The surface that the binder covered was largely helical, a stretch of hydrophobic side chains flanked by charged ones. It belonged to an Arc-like DNA binding domain-containing protein from Rhizobium, and the binder was a nanobody of 116 residues. All structures and binding outcomes described here came from computer models of the interface, and none was measured.

Target sequence: MTDQSPSRSLDKIIIRLPDGLKERIRRVAEKNDRSVNAELLVLLEKTYPSETIIDEYVRDIADLVKSYPDDQQKELWRSIVDRIKSFSQETS

Starting nanobody: EVQLQASGGGLVQAGGSLRLSCAASRSIFSLLRRGWYRQAPGKQRELVASIRFNGEANYPDSVKGRFAISRDNAENTVYLQMNSLKPEDTAVYYCNTRLGPFGIFWGQGTQVTVSS

Backbone model:
Amino acid sequence: MTDQSPSRSLDKIIIRLPDGLKERIRRVAEKNDRSVNAELLVLLEKTYPSETIIDEYVRDIADLVKSYPDDQQKELWRSIVDRIKSFSQETS
Amino acid sequence: EVQLQASGGGLVQAGGSLRLSCAASRSIFSLLRRGWYRQAPGKQRELVASIRFNGEANYPDSVKGRFAISRDNAENTVYLQMNSLKPEDTAVYYCNTRLGPFGIFWGQGTQVTVSS
């Protein structure tokens, strides 16, 4: 019987690690002068960037497009999106 | 695709000022978010200032009130005005432009040395 149903006002996950991985993470974290938790967060944020960063980028593009005359905005938006797609394919 | 060139570094006495410039090639991306970072020997590269297309600027506490970022979109150039310089500000300064989740274009650095 477990009473474990804590409120999760702070985000937390529990993962099971294969033998040796916890110690390898600890050694890298120590080399980088940070906690194991901080070390993992750096990797996780790099691998799974927040939607907030994507939203800010979209807002920056929208602000740029709005600075142009109304009759040019649709074409400009399409042009920017096309350049981003082309750049992403070339830099992978 | 975006080429960036930082300039304006040099040797200055503590309490002095410098203005860095970062010219970018003509690109729609050079009009988006631009930033200045610095890296001192033995330290990680750290944000010094950023500026959005709409002019909104952001600074860490270590330089807030002493440094000011600005942009001239007609020249595709951003500036970093550095006032009240301290020996701790000694570093190579780099500029960038950010492409959201797709990456960051970096310029070559310019050395800033602040003597006591």

Residues were numbered sequentially along each chain, without an antibody scheme. At the start, the binder's first loop, CDR1, laid I28, F29, L31 and L32 across a patch that included target I61, L64, I80 and I84. Binder R33 formed salt bridges with target E56 and D60. In CDR2, R52 also paired with target D60, and F53 rested on target D63, L64 and S67. From CDR3, L99 and F105 met target F87, while F102 met target I84. Each step mutated the best design so far, called the current lead.

The first step made three mutations on the binder, L to G at position 32, R to Y at position 33 and F to Y at position 105, and predicted binding fell. L32 had nestled against target D60, I61 and L64. Glycine offered no side chain to fill that space, and tyrosine had no positive charge to sustain the salt bridges of R33. Either loss could have mattered, but the variant could not be placed reliably, so its contacts were unknown.

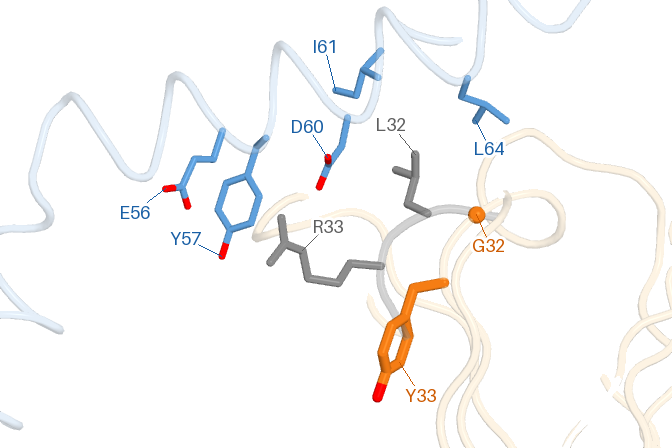
L to G at position 32 and R to Y at position 33 near target E56, D60, I61 and L64, with old side chains gray, new ones orange and target residues blue. Throughout, dashed lines are the polar contacts of just the one model drawn; the text goes by what most predictions agree on, which may be fewer bonds.

Under L to P at position 32, L to I at position 99 and P to H at position 101, predicted affinity went down. The lead's L32 was again removed, along with L99, which lay on target F87, and P101, which grazed target I54 and Y57. No dependable complex emerged. Proline restricts the backbone and may have distorted CDR1, although its effect was not isolated.

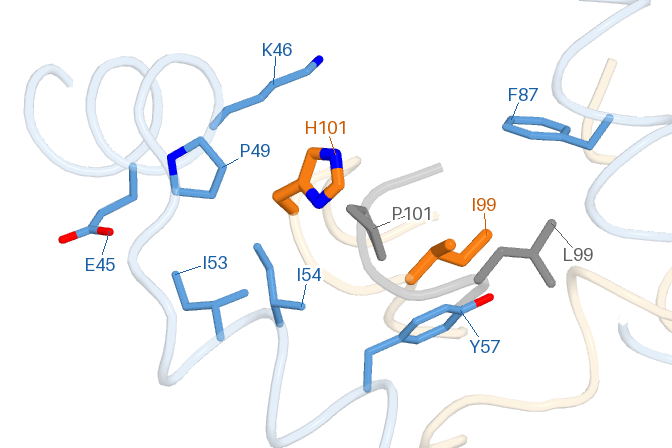
P to H at position 101 and L to I at position 99, with target P49, I54, Y57 and F87.

For modelled binding, the combination of I to E at position 28, F to M at position 53 and P to I at position 101 was harmful. Binder I28 had rested on target L64 and I80, greasy neighbours that would poorly compensate a carboxylate for lost water. The ring at 53 and the proline at 101 went too, and with the new arrangement uncertain, the cost could not be apportioned.

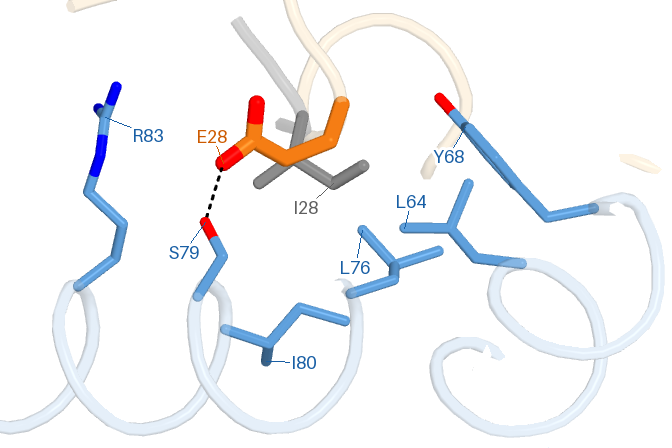
I to E at position 28 among target L64, Y68, L76 and I80.

With F to D at position 29, L to I at position 31 and F to H at position 102 in place, the target was predicted to be engaged less well than by the current lead. Binder F29 had covered target R83 and I84, L31 had touched L64, and F102 had touched I84. An aspartate might in principle have paired with target R83, but no credible structure supported this. Lost hydrophobic cover around target I84 was a plausible explanation.

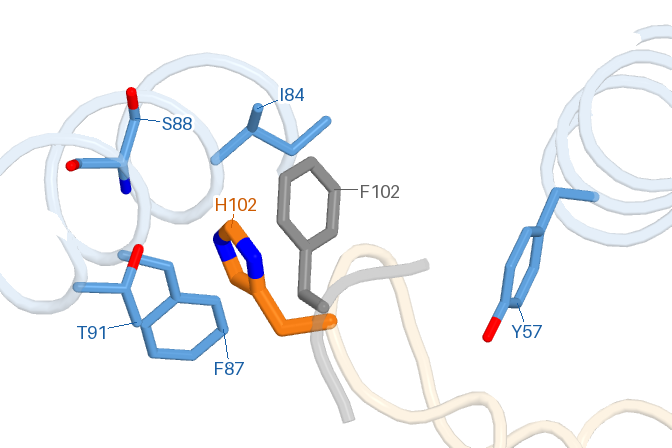
F to H at position 102 near target Y57, I84 and F87.

The fifth step introduced F to L at position 53 and L to I at position 99, and computed binding dropped. Both mutations preserved hydrophobicity, yet the model no longer settled on a binding mode. Shape may therefore have mattered: a flat ring had lain along target D63, L64 and S67, and isoleucine branches closer to the backbone than the leucine that had reached target F87.

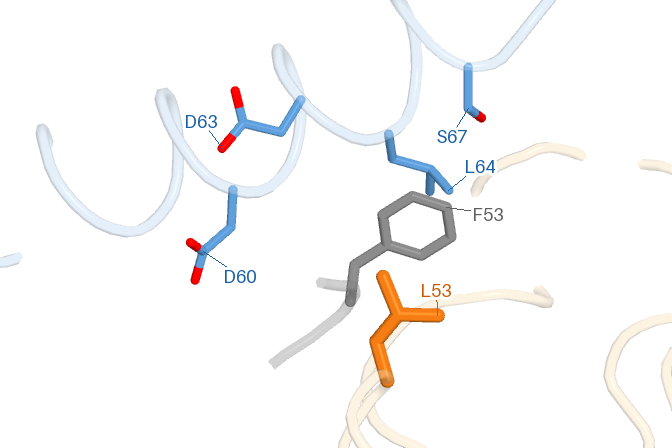
F to L at position 53 beside target D60, D63, L64 and S67.

Under I to A at position 28 and F to D at position 53, expected affinity declined. The new contacts could not be established, but chemistry suggested two difficulties. Alanine was probably too short to span target L64 and I80 as isoleucine had, and aspartate would have brought negative charge close to target D60 and D63.

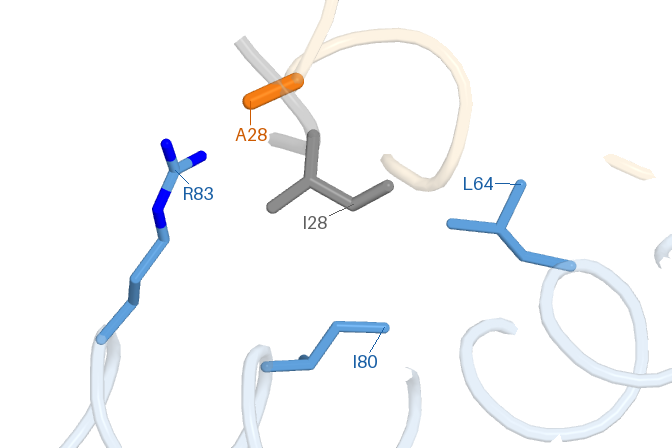
I to A at position 28, overlaid on the lead's pose near target L64, I80 and R83.

Pairing F to G at position 29 with F to L at position 53 was detrimental to predicted binding. One binder ring was taken from target R83 and I84, and another from the area around target L64. Glycine may also have loosened the loop, although the variant gave no trustworthy geometry against which to check this.

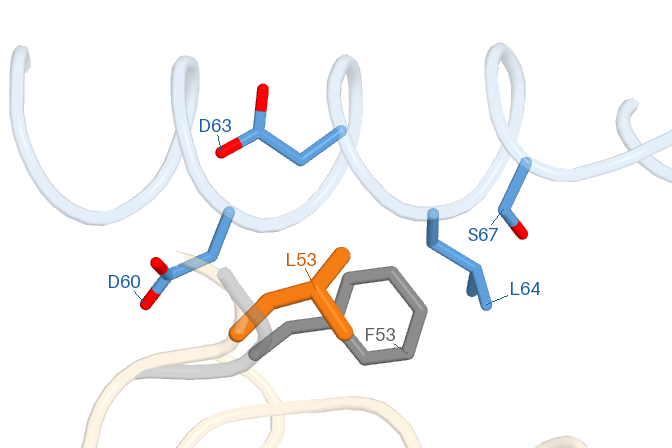
F to L at position 53, with target D60, D63, L64 and S67.

With F to L at position 29, N to K at position 54 and F to W at position 105, the nanobody was predicted to engage the target about as well as the current lead. Binder L29 kept the contact with target R83 but gave up I84. K54 formed a salt bridge with target D63, which asparagine had only brushed. W105 had no consistent partner where phenylalanine had met target F87, while binder L99 gained target I61. Gains and losses apparently cancelled, and the starting design remained the lead.

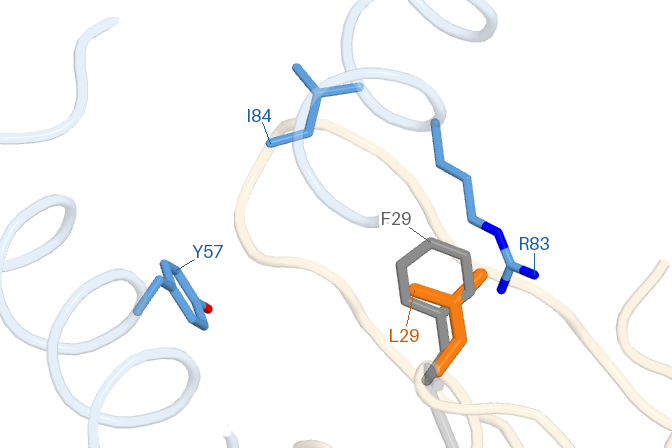
F to L at position 29 near target Y57, R83 and I84.

The ninth step combined F to V at position 29, L to A at position 32 and F to L at position 102, and predicted binding went down. Each mutation shrank a hydrophobic side chain that had touched target I84 or the area around target I61 and L64. The variant's placement was uncertain, but the smaller groups may have left gaps.

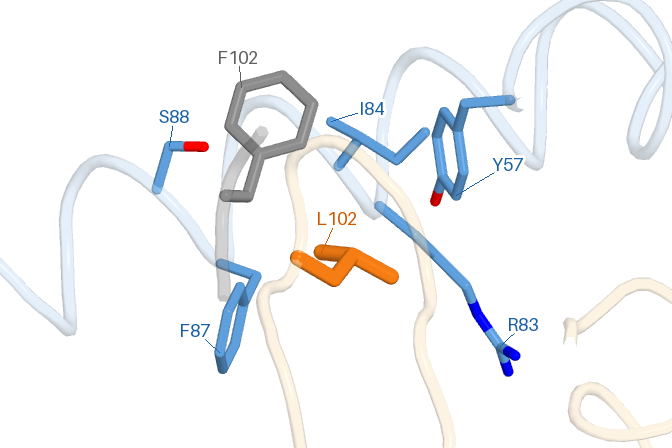
F to L at position 102, overlaid on the lead's pose near target Y57, I84 and F87.

Under F to H at position 53, L to P at position 99 and G to F at position 103, predicted affinity went up. Where glycine had made no lasting contact, binder F103 now lay against target I84 and F87. P99 met target I84, whereas leucine had met F87. H53 kept target D63 and L64 and exchanged S67 for D60, perhaps because a polar ring suited this acidic edge.

Elsewhere, binder I28 reached target Y68, R52 packed against target D60, R98 formed a hydrogen bond with target Y57, and F102 left target I84. The new aromatic contact was an attractive explanation, but the three mutations shared the credit, and all were carried into the new lead.

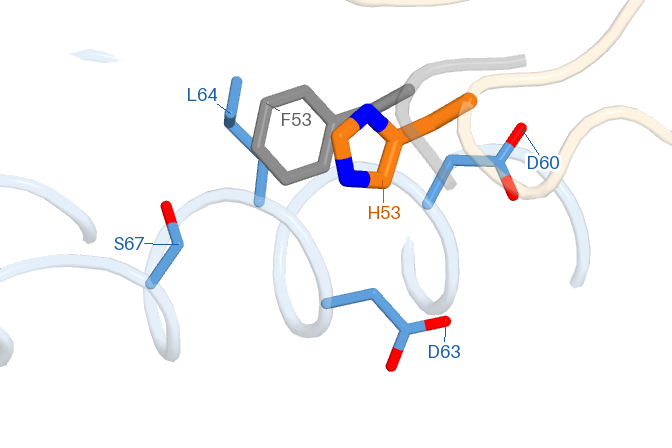
F to H at position 53 beside target D60, D63, L64 and S67.

For computed binding, the set of L to W at position 31, P to N at position 99 and F to L at position 103 was very harmful. Tryptophan may have been too bulky for leucine's place on target L64, asparagine put a polar group where proline had met target I84, and the ring on target I84 and F87 was gone. Without a reliable complex, these remained inferences.

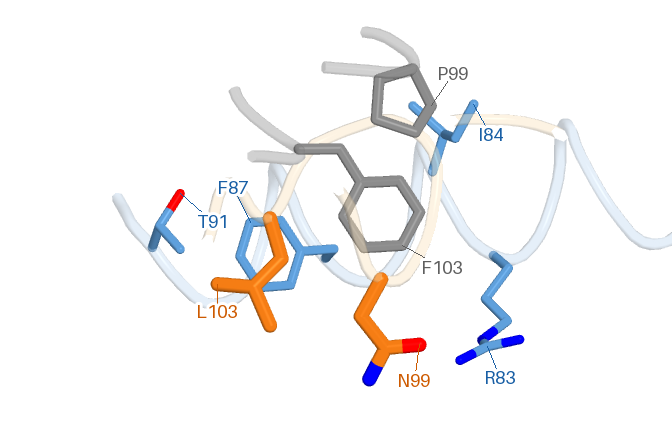
F to L at position 103 and P to N at position 99, overlaid on the lead's pose near target R83, I84 and F87.

With I to D at position 28 and F to L at position 103 in place, modelled engagement was far worse than for the current lead, and no clear binding mode remained. Binder I28 had by now been surrounded by target L64, Y68 and I80, an unpromising setting for an acid. Leucine at 103 probably also covered target I84 and F87 less fully than the ring had.

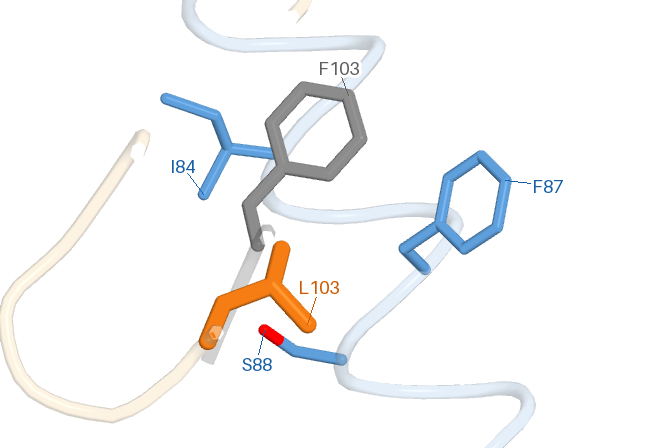
F to L at position 103 near target I84, F87 and S88.

The thirteenth step brought L to I at position 31, R to M at position 52 and F to L at position 103, and predicted binding fell sharply. Methionine could not reproduce the salt bridge to target D60, and isoleucine changed the shape presented to target L64. The new contacts were unresolved. Three large losses now shared leucine at 103, which cast suspicion on it, although it was never tried alone.

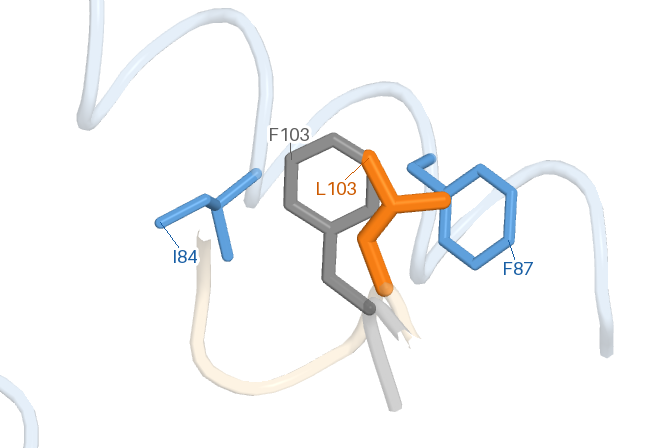
F to L at position 103, overlaid on the lead's pose beside target I84 and F87.

Under R to T at position 98 and G to R at position 100, expected affinity dropped steeply. Binder R98 had both leaned on target Y57 and hydrogen bonded to it, while G100 had skimmed the same residue. Threonine probably lacked the reach, and arginine at 100 may have pushed a charge into hydrophobic surroundings. The model could not position this variant with confidence.

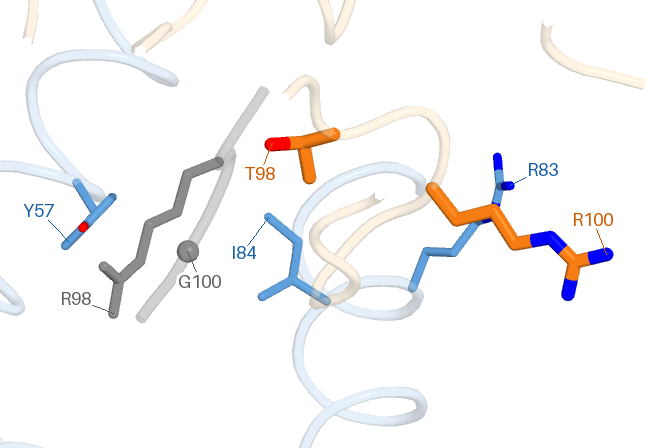
G to R at position 100 and R to T at position 98, overlaid on the lead's pose near target Y57, R83 and I84.

For predicted binding, R to K at position 52 together with F to H at position 102 was beneficial. Binder K52 still touched target D60 and remained near the like charge of target R59, but lacked arginine's salt bridge and its contact with target E56. F102 had rested on target T47 and P49, whereas H102 only grazed K46, F87 and S88. Binder R33 and H53 each gained a backbone hydrogen bond with target D60, while R33 lost its bridge to E56 and H53 its packing on D60.

These mixed changes did not clearly explain the gain. Histidine at 102 had also appeared in the unfavorable fourth step, a reminder that a group's result need not apply to each member. Both mutations joined the current lead.

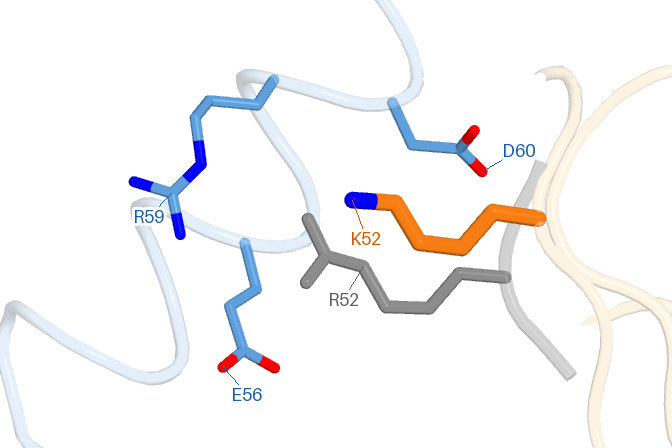
R to K at position 52 beside target E56, R59 and D60.

With L to V at position 31 and H to G at position 53, the target was predicted to be engaged far less well than by the current lead. Both original side chains had touched target L64, and H53 had also met target D63 and D60. Shortening them together plausibly uncovered this part of the helix, though no dependable structure was available to show it.

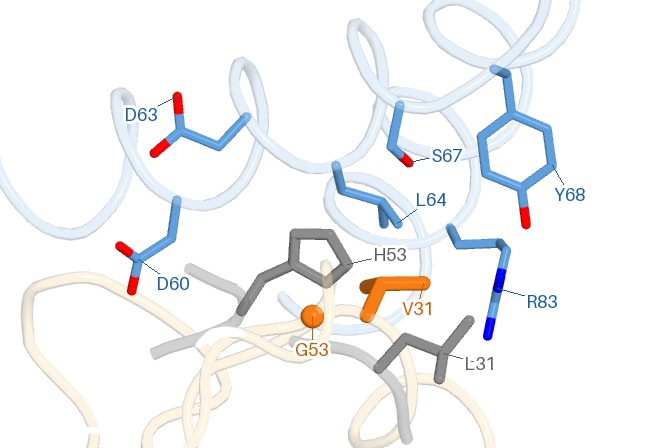
H to G at position 53 and L to V at position 31, overlaid on the lead's pose near target D60, D63 and L64.

The seventeenth step introduced R to K at position 98, G to Y at position 100 and I to E at position 104, and predicted binding rose. Binder Y100 reached target I54 and I84, where glycine had merely brushed Y57. K98 lost the hydrogen bond to target Y57 but still lay against it, and E104, like the isoleucine before it, scarcely met target F87. Binder F105 gained contact with target F87, K52 was no longer close to target R59, and P99 left target I84. An aromatic ring filling unused space was a reasonable, though unisolated, explanation. All three mutations were kept.

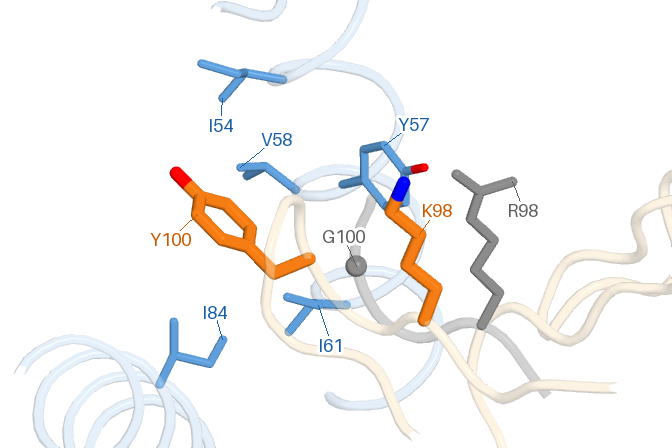
G to Y at position 100 and R to K at position 98 near target I54, Y57, V58, I61 and I84.

The design from the seventeenth step was the best overall and was predicted to bind far better than the start, with moderate confidence in its modelled interface.

Final nanobody: EVQLQASGGGLVQAGGSLRLSCAASRSIFSLLRRGWYRQAPGKQRELVASIKHNGEANYPDSVKGRFAISRDNAENTVYLQMNSLKPEDTAVYYCNTKPYPHFEFWGQGTQVTVSS

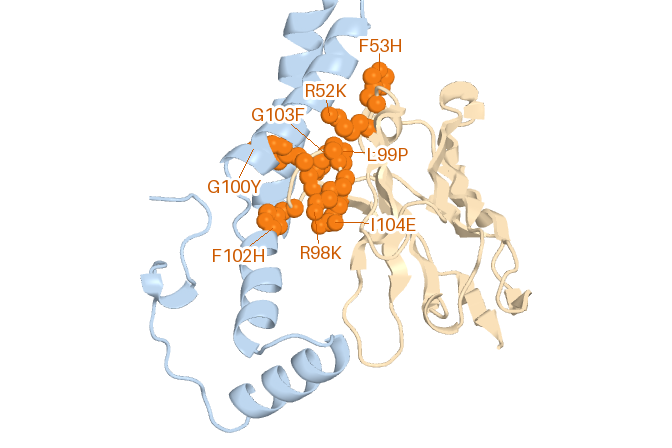
The whole final complex, with the target pale blue, the binder pale orange and the side chains that differed from the start as orange spheres.

Taken together, the predictions favored broad, closely fitted hydrophobic cover. In CDR1, this meant I28, L31 and L32 around target L64, and a large nonpolar residue at 29 against target R83, where leucine was tolerated in one combination. In CDR3, it meant aromatic rings at 100 and 103 over target I54, I84 and F87, supported by F105, with a long side chain at 98 along target Y57. At the acidic edge around target D60 and D63, the favored designs kept R33, a basic residue at 52 and a ring at 53, with histidine in the best of them. Polar residues were accommodated at binder positions 102 and 104.

The predictions disfavored combinations that put acids at binder positions 28, 29 or 53, trimmed or reshaped the leucines at 31 and 32, placed arginine at 100, or removed the ring at 53 or 103. Because every step changed several residues, these preferences were better supported as a pattern than as rules for any single position.